Engineer: A tyrosine on an exposed strand marks this site on FabZ, the 3-hydroxyacyl-[acyl-carrier-protein] dehydratase from Bacillota.

The target sequence is MSVLSTTEIMAIIPHRYPMLMLDTVEELIPGEKAVALKNISVNEEIFQGHFPGNPTFPGALTVEALAQTGAVALLSLPEFKGKTAYFGGIKKARYRQMVRPGDQLRLEVTLDRLRGPIGTGKGTAWIGDKKATTAELTFIIGD

The starting 65-residue minibinder is GDDFEIEFDEEVERAFERFERRLERIMERGNSPEAKREFQRAIRQWQAFREEEFDKAMAEALAAQ

This is the structural model for those sequences.
């Protein structure tokens, strides 16, 4: 019952294996909000080194997944078709719990208004009903 | 244990303000190939700066635990 399949996401953002983090989009309000899913699987290459004997999904990749979720919301606007959404970083982030194989991240991003080429938003990554990560995100829209 | 926060200082906020003004000036010059290259260069330089600052902040937050 996804709003966007993986291949539909690929039509909106340029990310591909191994950097594409989003499996599906469950909710999309163009320019305002997106909710995406990422399943954390034991066979992801990152777990070979992070960390041996203790697989842990890096917090930076959770933030990357939130950024891609926000990019879907932004680039779904018709006026931004053909544009690129660059990730401009975070203003702050809170890491509340570890992310491990078997978890499903629900990635929720809400967007503020644009200021010129710069957008901001707030992201939350959930595992069930608990927050794993929150972040304040910056985006840059360009050609 | 696992609960920590990352925040950036005023120096990073001032750097963002300078970056924002730089982008505005480039956009005022129109859509020439040179302006587009300058826009992308500005973004790449900002991203590199932010990545370095994020790595420092993450290392400091983890060391404080």
């Amino acid at each position: 019952m996804s709003v966007l399949s993986t291949t539909e996401i690929m039509a909106i953002i340029p990310h591909r294996y191994p950097m594409l983090m989003l499996d599906t989009v469950e909710e999309l309000i163009p320019g305002e909000k997106a909710v995406a899913l990422k399943n954390i699987s034991v066979n992801e290459e990152i777990f070979q080194g992070h960390f041996p004997g203790n697989p842990t999904f890096p917090g930076a990749l959770t933030v990357e997944a939130l950024a891609q979720t926000g990019a879907v919301a932004l680039l779904s606007l018709p006026e931004f078709k053909g544009k690129t959404a660059y990730f401009g970083g975070i203003k702050k982030a809170r890491y509340r719990q570890m992310v491990r194989p078997g978890d499903q991240l629900r990635l929720e991003v809400t967007l503020d208004r644009l200021r010129g080429p710069i957008g901001t938003g707030k992201g939350t990554a959930w595992i069930g009903d608990k927050k794993a990560t929150t972040a304040e995100l910056t985006f840059i829209i360009g050609d | 244990g696992d609960d920590f926060e990352i925040e950036f200082d005023e120096e990073v906020e001032r750097a963002f303000e300078r970056f924002e003004r730089r982008l505005e000036r480039i956009m005022e010059r129109g859509n020439s190939p040179e302006a587009k290259r300058e826009f992308q260069r500005a973004i790449r330089q900002w991203q590199a700066f932010r990545e370095e600052e994020f790595d420092k902040a993450m290392a400091e937050a983890l060391a404080a635990q």

How do they meet?

Analyst: The binder's short strand pairs with the target around that tyrosine, Tyr95, and its two helices cover the neighbouring surface. All structures and outcomes here come from computation, not measurement. Residues I number from 59 upward are the target's; lower ones are the binder's.

Engineer: The first trial is E5G+E7Y. Glu5, in the strand, rests against the target's Arg94, and Glu7 against Lys92.

Analyst: It underperforms in silico, with no reliable pose. Glycine may loosen the strand, and both mutations remove acids beside positive residues.

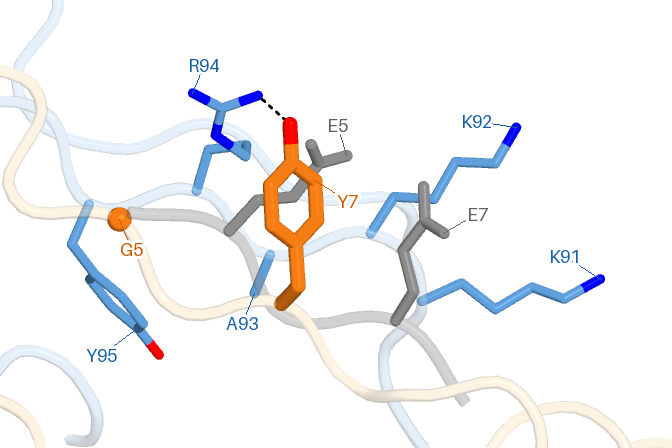
E5G+E7Y near Lys92 and Arg94, with old side chains gray, new ones orange and target residues blue. Here and below, any dashes link polar atoms that lie close in one sampled model; the text goes by what most predictions agree on, which may be fewer bonds.

Engineer: What about Q47A? Gln47, in the second helix, hydrogen-bonds to the target's Phe87 backbone.

Analyst: Predicted affinity decreases, and the binder's placement becomes uncertain. Alanine's side chain cannot make that bond, which probably helps anchor the helix.

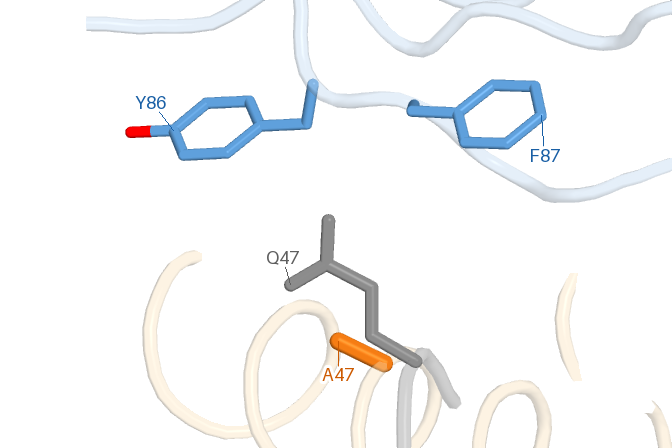
Q47A beside the target's Tyr86 and Phe87.

Engineer: Take F39S+F54L+M58F in that helix. Phe39 contacts Pro117, Ile140 and Gly142; Phe54 touches Ala60 and Ile90; Met58 meets Tyr95.

Analyst: The modelled interface deteriorates, leaving no dependable pose. Lost aromatic packing is plausible, but no single mutation can be blamed.

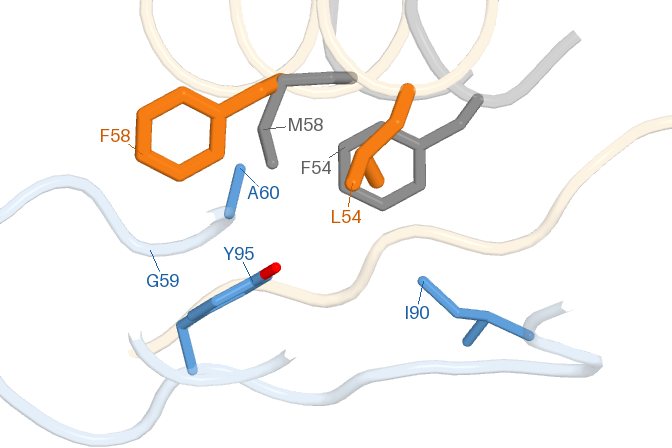
F54L+M58F near the target's Ala60, Ile90 and Tyr95.

Engineer: And D2Y? Asp2, in the opening loop, lies against Met98.

Analyst: This variant is predicted to bind more tightly and becomes the parent sequence. Tyr2 reaches Tyr95 and Gln97 as well as Met98, so a broad ring seems to suit this patch.

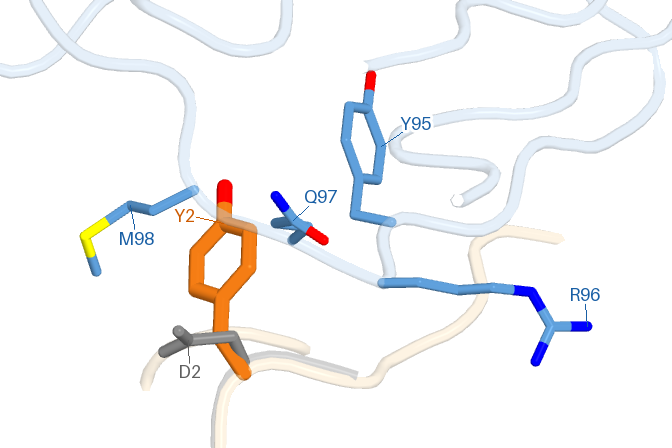
D2Y with the target's Tyr95, Gln97 and Met98.

Engineer: In D3E+I6D, Asp3 starts with a salt bridge to Arg94, and Ile6 pairs backbones with Ala93.

Analyst: Predicted affinity decreases sharply, and no convincing pose emerges. I suspect Asp6, since aspartate favors strands poorly, though the mutations aren't separated.

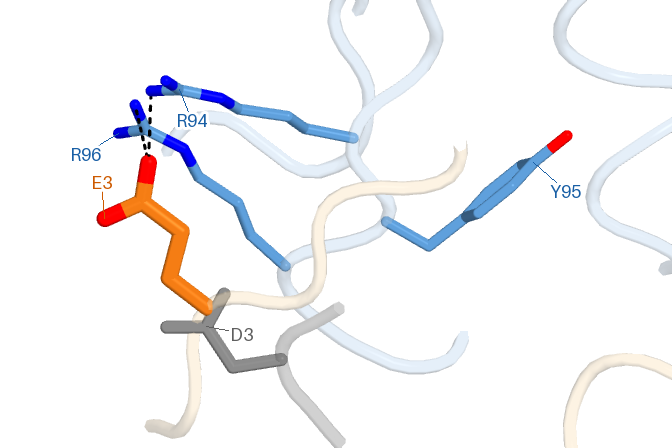
D3E beside the target's Arg94 and Arg96.

Engineer: What does I6V do at that same strand position?

Analyst: It is inferior by the score. Val6 keeps the backbone bond to Ala93, so the shorter side chain may simply fill the space less well.

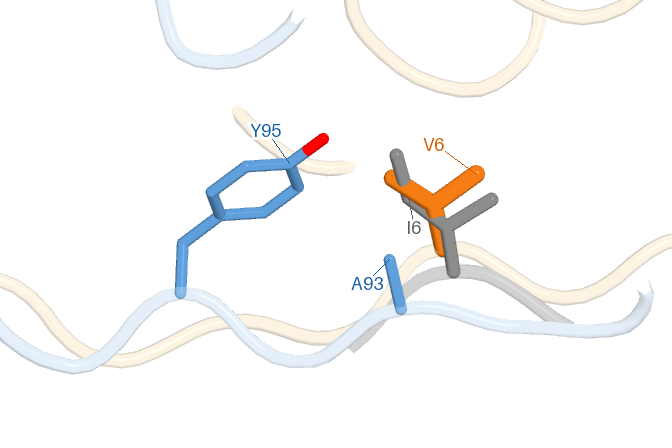
I6V near the target's Ala93 and Tyr95.

Engineer: Consider I43V+W46Y+F54Y in the second helix. Ile43 touches Tyr86 and Ile140, Trp46 leans on Gly88 and bonds to its backbone, and Phe54 meets Ala60 and Ile90.

Analyst: The modelled interface improves, and all three carry forward. Val43 keeps its partners, Tyr46 lies on Ile140, and Tyr54 stays on Ile90 while hydrogen-bonding to Tyr95. That bond may help, but the credit belongs to the set.

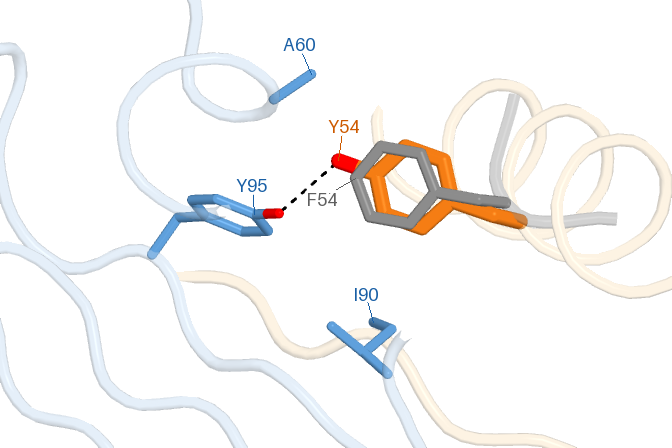
F54Y among the target's Ala60, Ile90 and Tyr95.

Engineer: How about E13L? Glu13, in the first helix, only grazes Lys91.

Analyst: It outperforms the parent sequence in silico and replaces it. Leu13 has no lasting target contact, but the binder's Phe16 gains Lys91, Glu24 gains Arg115, and Arg50 bonds to the Gly89 backbone. The benefit looks indirect, perhaps through how the helices settle.

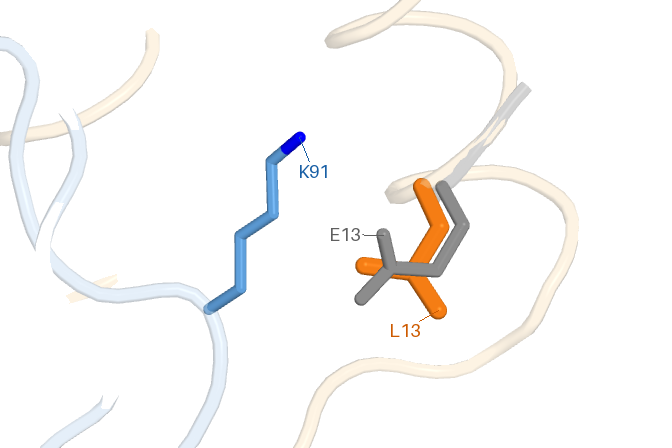
E13L near the target's Lys91.

Engineer: Y54N changes the ring that touches Ala60 and Ile90 and bonds to Tyr95.

Analyst: That design is predicted to bind far more weakly. Asn54 scarcely reaches Ile90, and the binder's salt bridges from Glu17 to Arg115 and Glu20 to Lys91 disappear. A small polar group apparently cannot replace the ring.

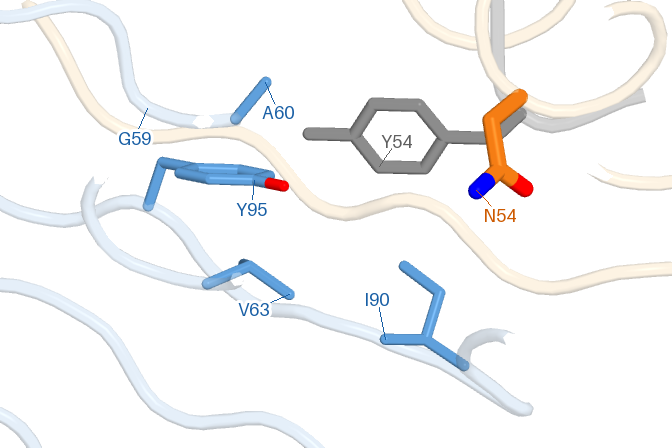
Y54N with the target's Ala60, Ile90 and Tyr95.

Engineer: Now F4L+F8Y+E24I. Phe4 pairs backbones with Tyr95 and packs against it, Phe8 covers Ile90 and Lys91, and Glu24 touches Pro117 and forms a salt bridge with Arg115.

Analyst: Predicted affinity is essentially unchanged, so the parent sequence stays. Leu4 and Tyr8 preserve those contacts, while Ile24 keeps only Pro117. Each may be tolerated, or their effects may cancel.

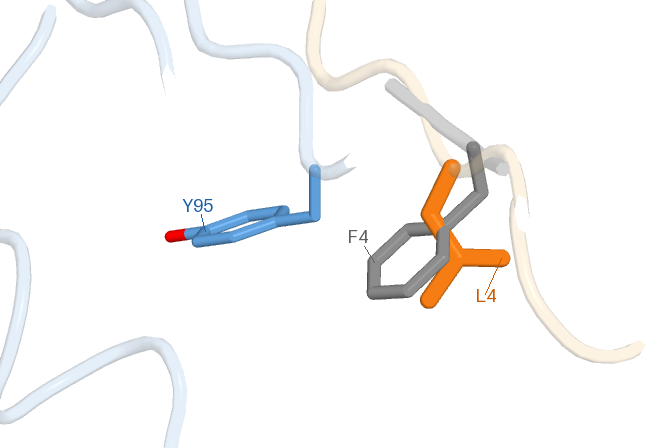
F4L beside the target's Tyr95.

Engineer: What of F39Y+Y46W? Phe39 sits on Pro117, Ile140 and Gly142, and Tyr46 on Ile140.

Analyst: The modelled interface deteriorates badly, with no trustworthy pose. Earlier designs accommodate Trp46, which casts suspicion on a hydroxyl in Phe39's nonpolar patch, though tryptophan's neighbours have since changed.

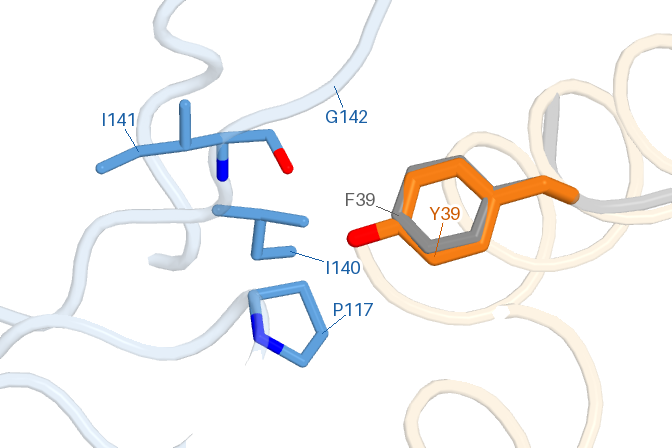
F39Y, laid onto the earlier design's pose, near the target's Pro117, Ile140 and Gly142.

Engineer: F8L alters the loop residue covering Ile90 and Lys91.

Analyst: It is far inferior by the score. Leu8 makes a backbone bond to Lys91 but loses the packing, and Ile6 comes off Ile90. Given the earlier Tyr8 variant, an aromatic ring seems important here.

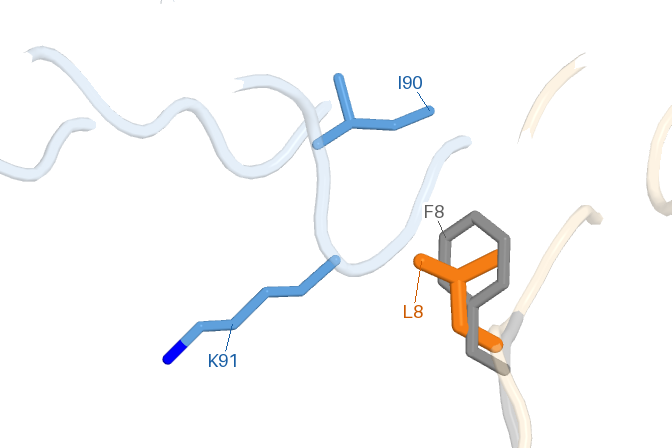
F8L against the target's Ile90 and Lys91.

Engineer: And L13V, where leucine has no persistent target contact?

Analyst: Predicted affinity decreases. Val13 makes none either, yet Phe16 leaves Lys91 and the Glu17 and Glu20 bridges to Arg115 and Lys91, respectively, vanish. Valine's lower helix propensity could unsettle this stretch.

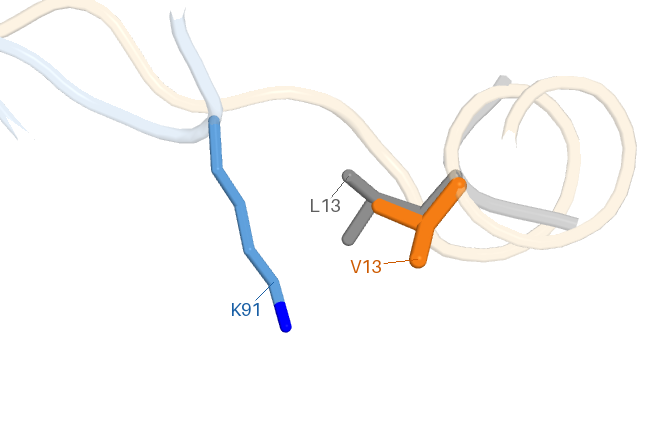
L13V near the target's Lys91.

Engineer: Then E20A. Glu20, in the first helix, forms salt bridges with Lys91 and Arg115 and touches Ile118.

Analyst: It underperforms heavily in silico and has no credible pose. Alanine offers neither charge nor much surface, and both probably matter.

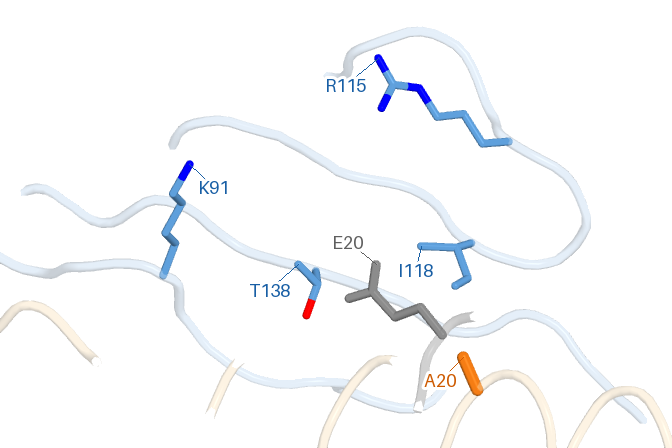
E20A among the target's Lys91, Arg115 and Ile118.

Engineer: How does E20V fare in place of the same glutamate?

Analyst: It is predicted to bind more weakly than the parent sequence, though the drop is smaller than with alanine. Val20 retains Ile118 without the salt bridges, suggesting that packing compensates only partly for charge.

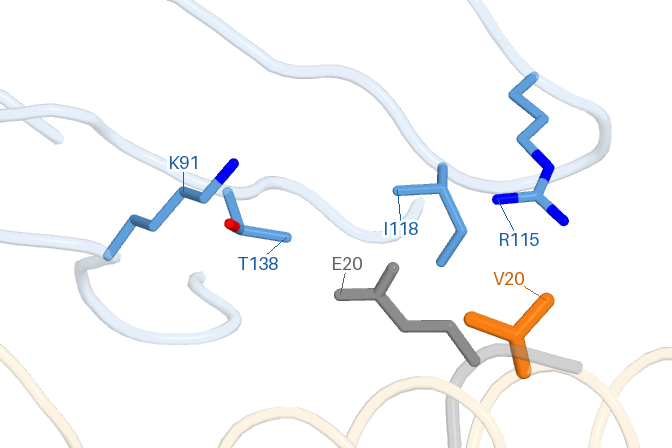
E20V with the target's Lys91, Arg115 and Ile118.

Engineer: What happens with D3K? Asp3 bridges to Arg94 and rests on Arg96.

Analyst: The modelled interface deteriorates. Lys3 merely brushes Tyr95 and Arg96, and the bridge is gone. The arginines likely repel a positive side chain.

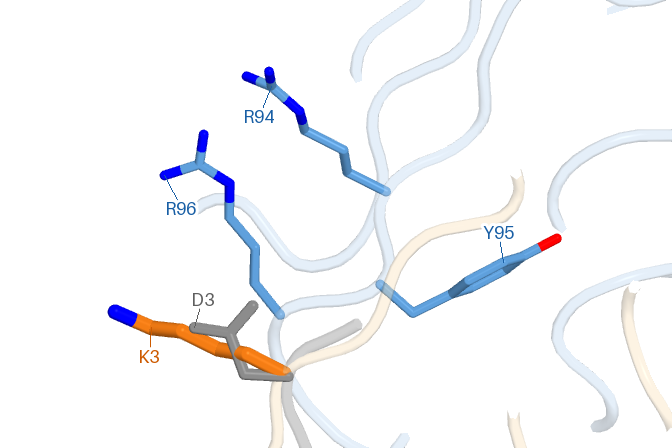
D3K near the target's Arg94, Tyr95 and Arg96.

Engineer: Y46F removes the hydroxyl from the ring lying on Ile140.

Analyst: The result is inferior by the score. Phe46 still touches Ile140, while contacts with Ile90, Lys91 and Arg115 slip elsewhere. The contacts don't reveal why the hydroxyl matters.

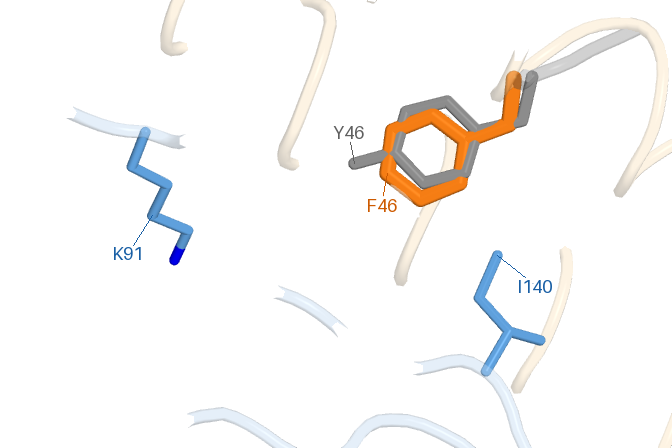
Y46F with the target's Lys91 and Ile140.

Engineer: Take E24I+M27W in the first helix. Glu24 bridges to Arg115 and touches Pro117; Met27 lies on Gly116 and Pro117.

Analyst: Predicted affinity increases, making this the parent sequence. Ile24 moves onto Ile118, and Trp27 covers Gly116 and Pro117. Added nonpolar surface may outweigh the lost bridge, but neither mutation is tested alone.

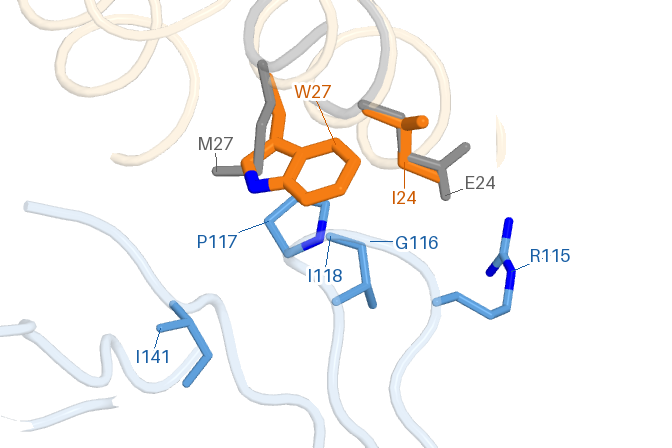
E24I+M27W near the target's Arg115, Gly116, Pro117 and Ile118.

Engineer: What about F8W+R50E? Phe8 covers Ile90 and Lys91. Arg50, in the second helix, hydrogen-bonds to Thr138 and the backbones of Gly88, Gly89 and Ile90, despite Lys91's nearby positive charge.

Analyst: The pair underperforms in silico. Trp8 keeps the packing and adds a bond to the Ile90 backbone, but Glu50 retains only Gly89 packing and its Ile90 bond. Losing arginine's network probably costs more than removing the repulsion gains, though tryptophan could contribute.

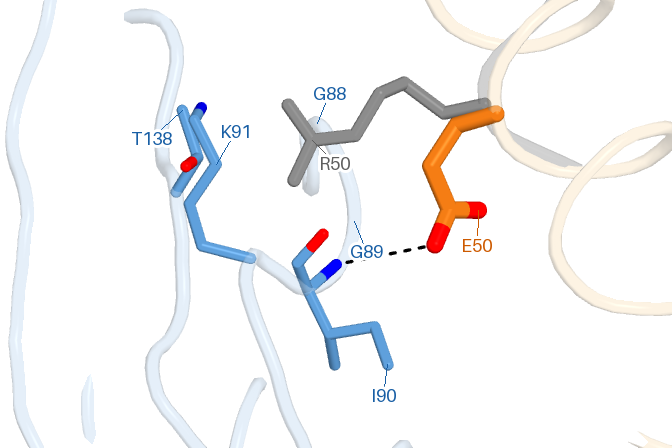
R50E beside the target's Gly88, Gly89, Ile90, Lys91 and Thr138.

Engineer: Which design comes out best overall?

Analyst: The one carrying D2Y+E13L+E24I+M27W+I43V+W46Y+F54Y. It is predicted to bind far more tightly than the start, with a confidently modelled interface.

Its sequence is GYDFEIEFDEEVLRAFERFERRLIRIWERGNSPEAKREFQRAVRQYQAFREEEYDKAMAEALAAQ

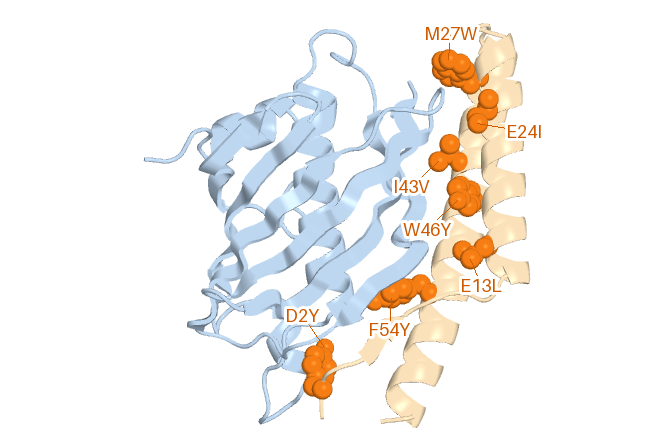
The final complex, with the target pale blue, the binder pale orange and side chains that differ from the start as orange spheres.

Engineer: So what does this target want from a binder?

Analyst: The predictions favor a strand paired with the target's Ala93 and Tyr95, with isoleucine at binder position 6 and aromatic rings nearby at 2, 8 and 54. They favor acids at 3, facing Arg94, and at 20, between Lys91 and Arg115. Gln47 and probably Arg50 supply side-chain bonds to the target backbone from Phe87 to Ile90.

Around Pro117, Ile118 and Ile140, the preferred cover is largely nonpolar: Ile24 with Trp27, plus Phe39, Val43 and Tyr46. Leucine is favored at 13 even without steady contact. The predictions argue against shrinking residues 6, 8, 20, 47 or 54, dropping the hydroxyl at 46, placing a positive charge at 3 and, less certainly, putting glycine or aspartate in the strand or a hydroxyl at 39.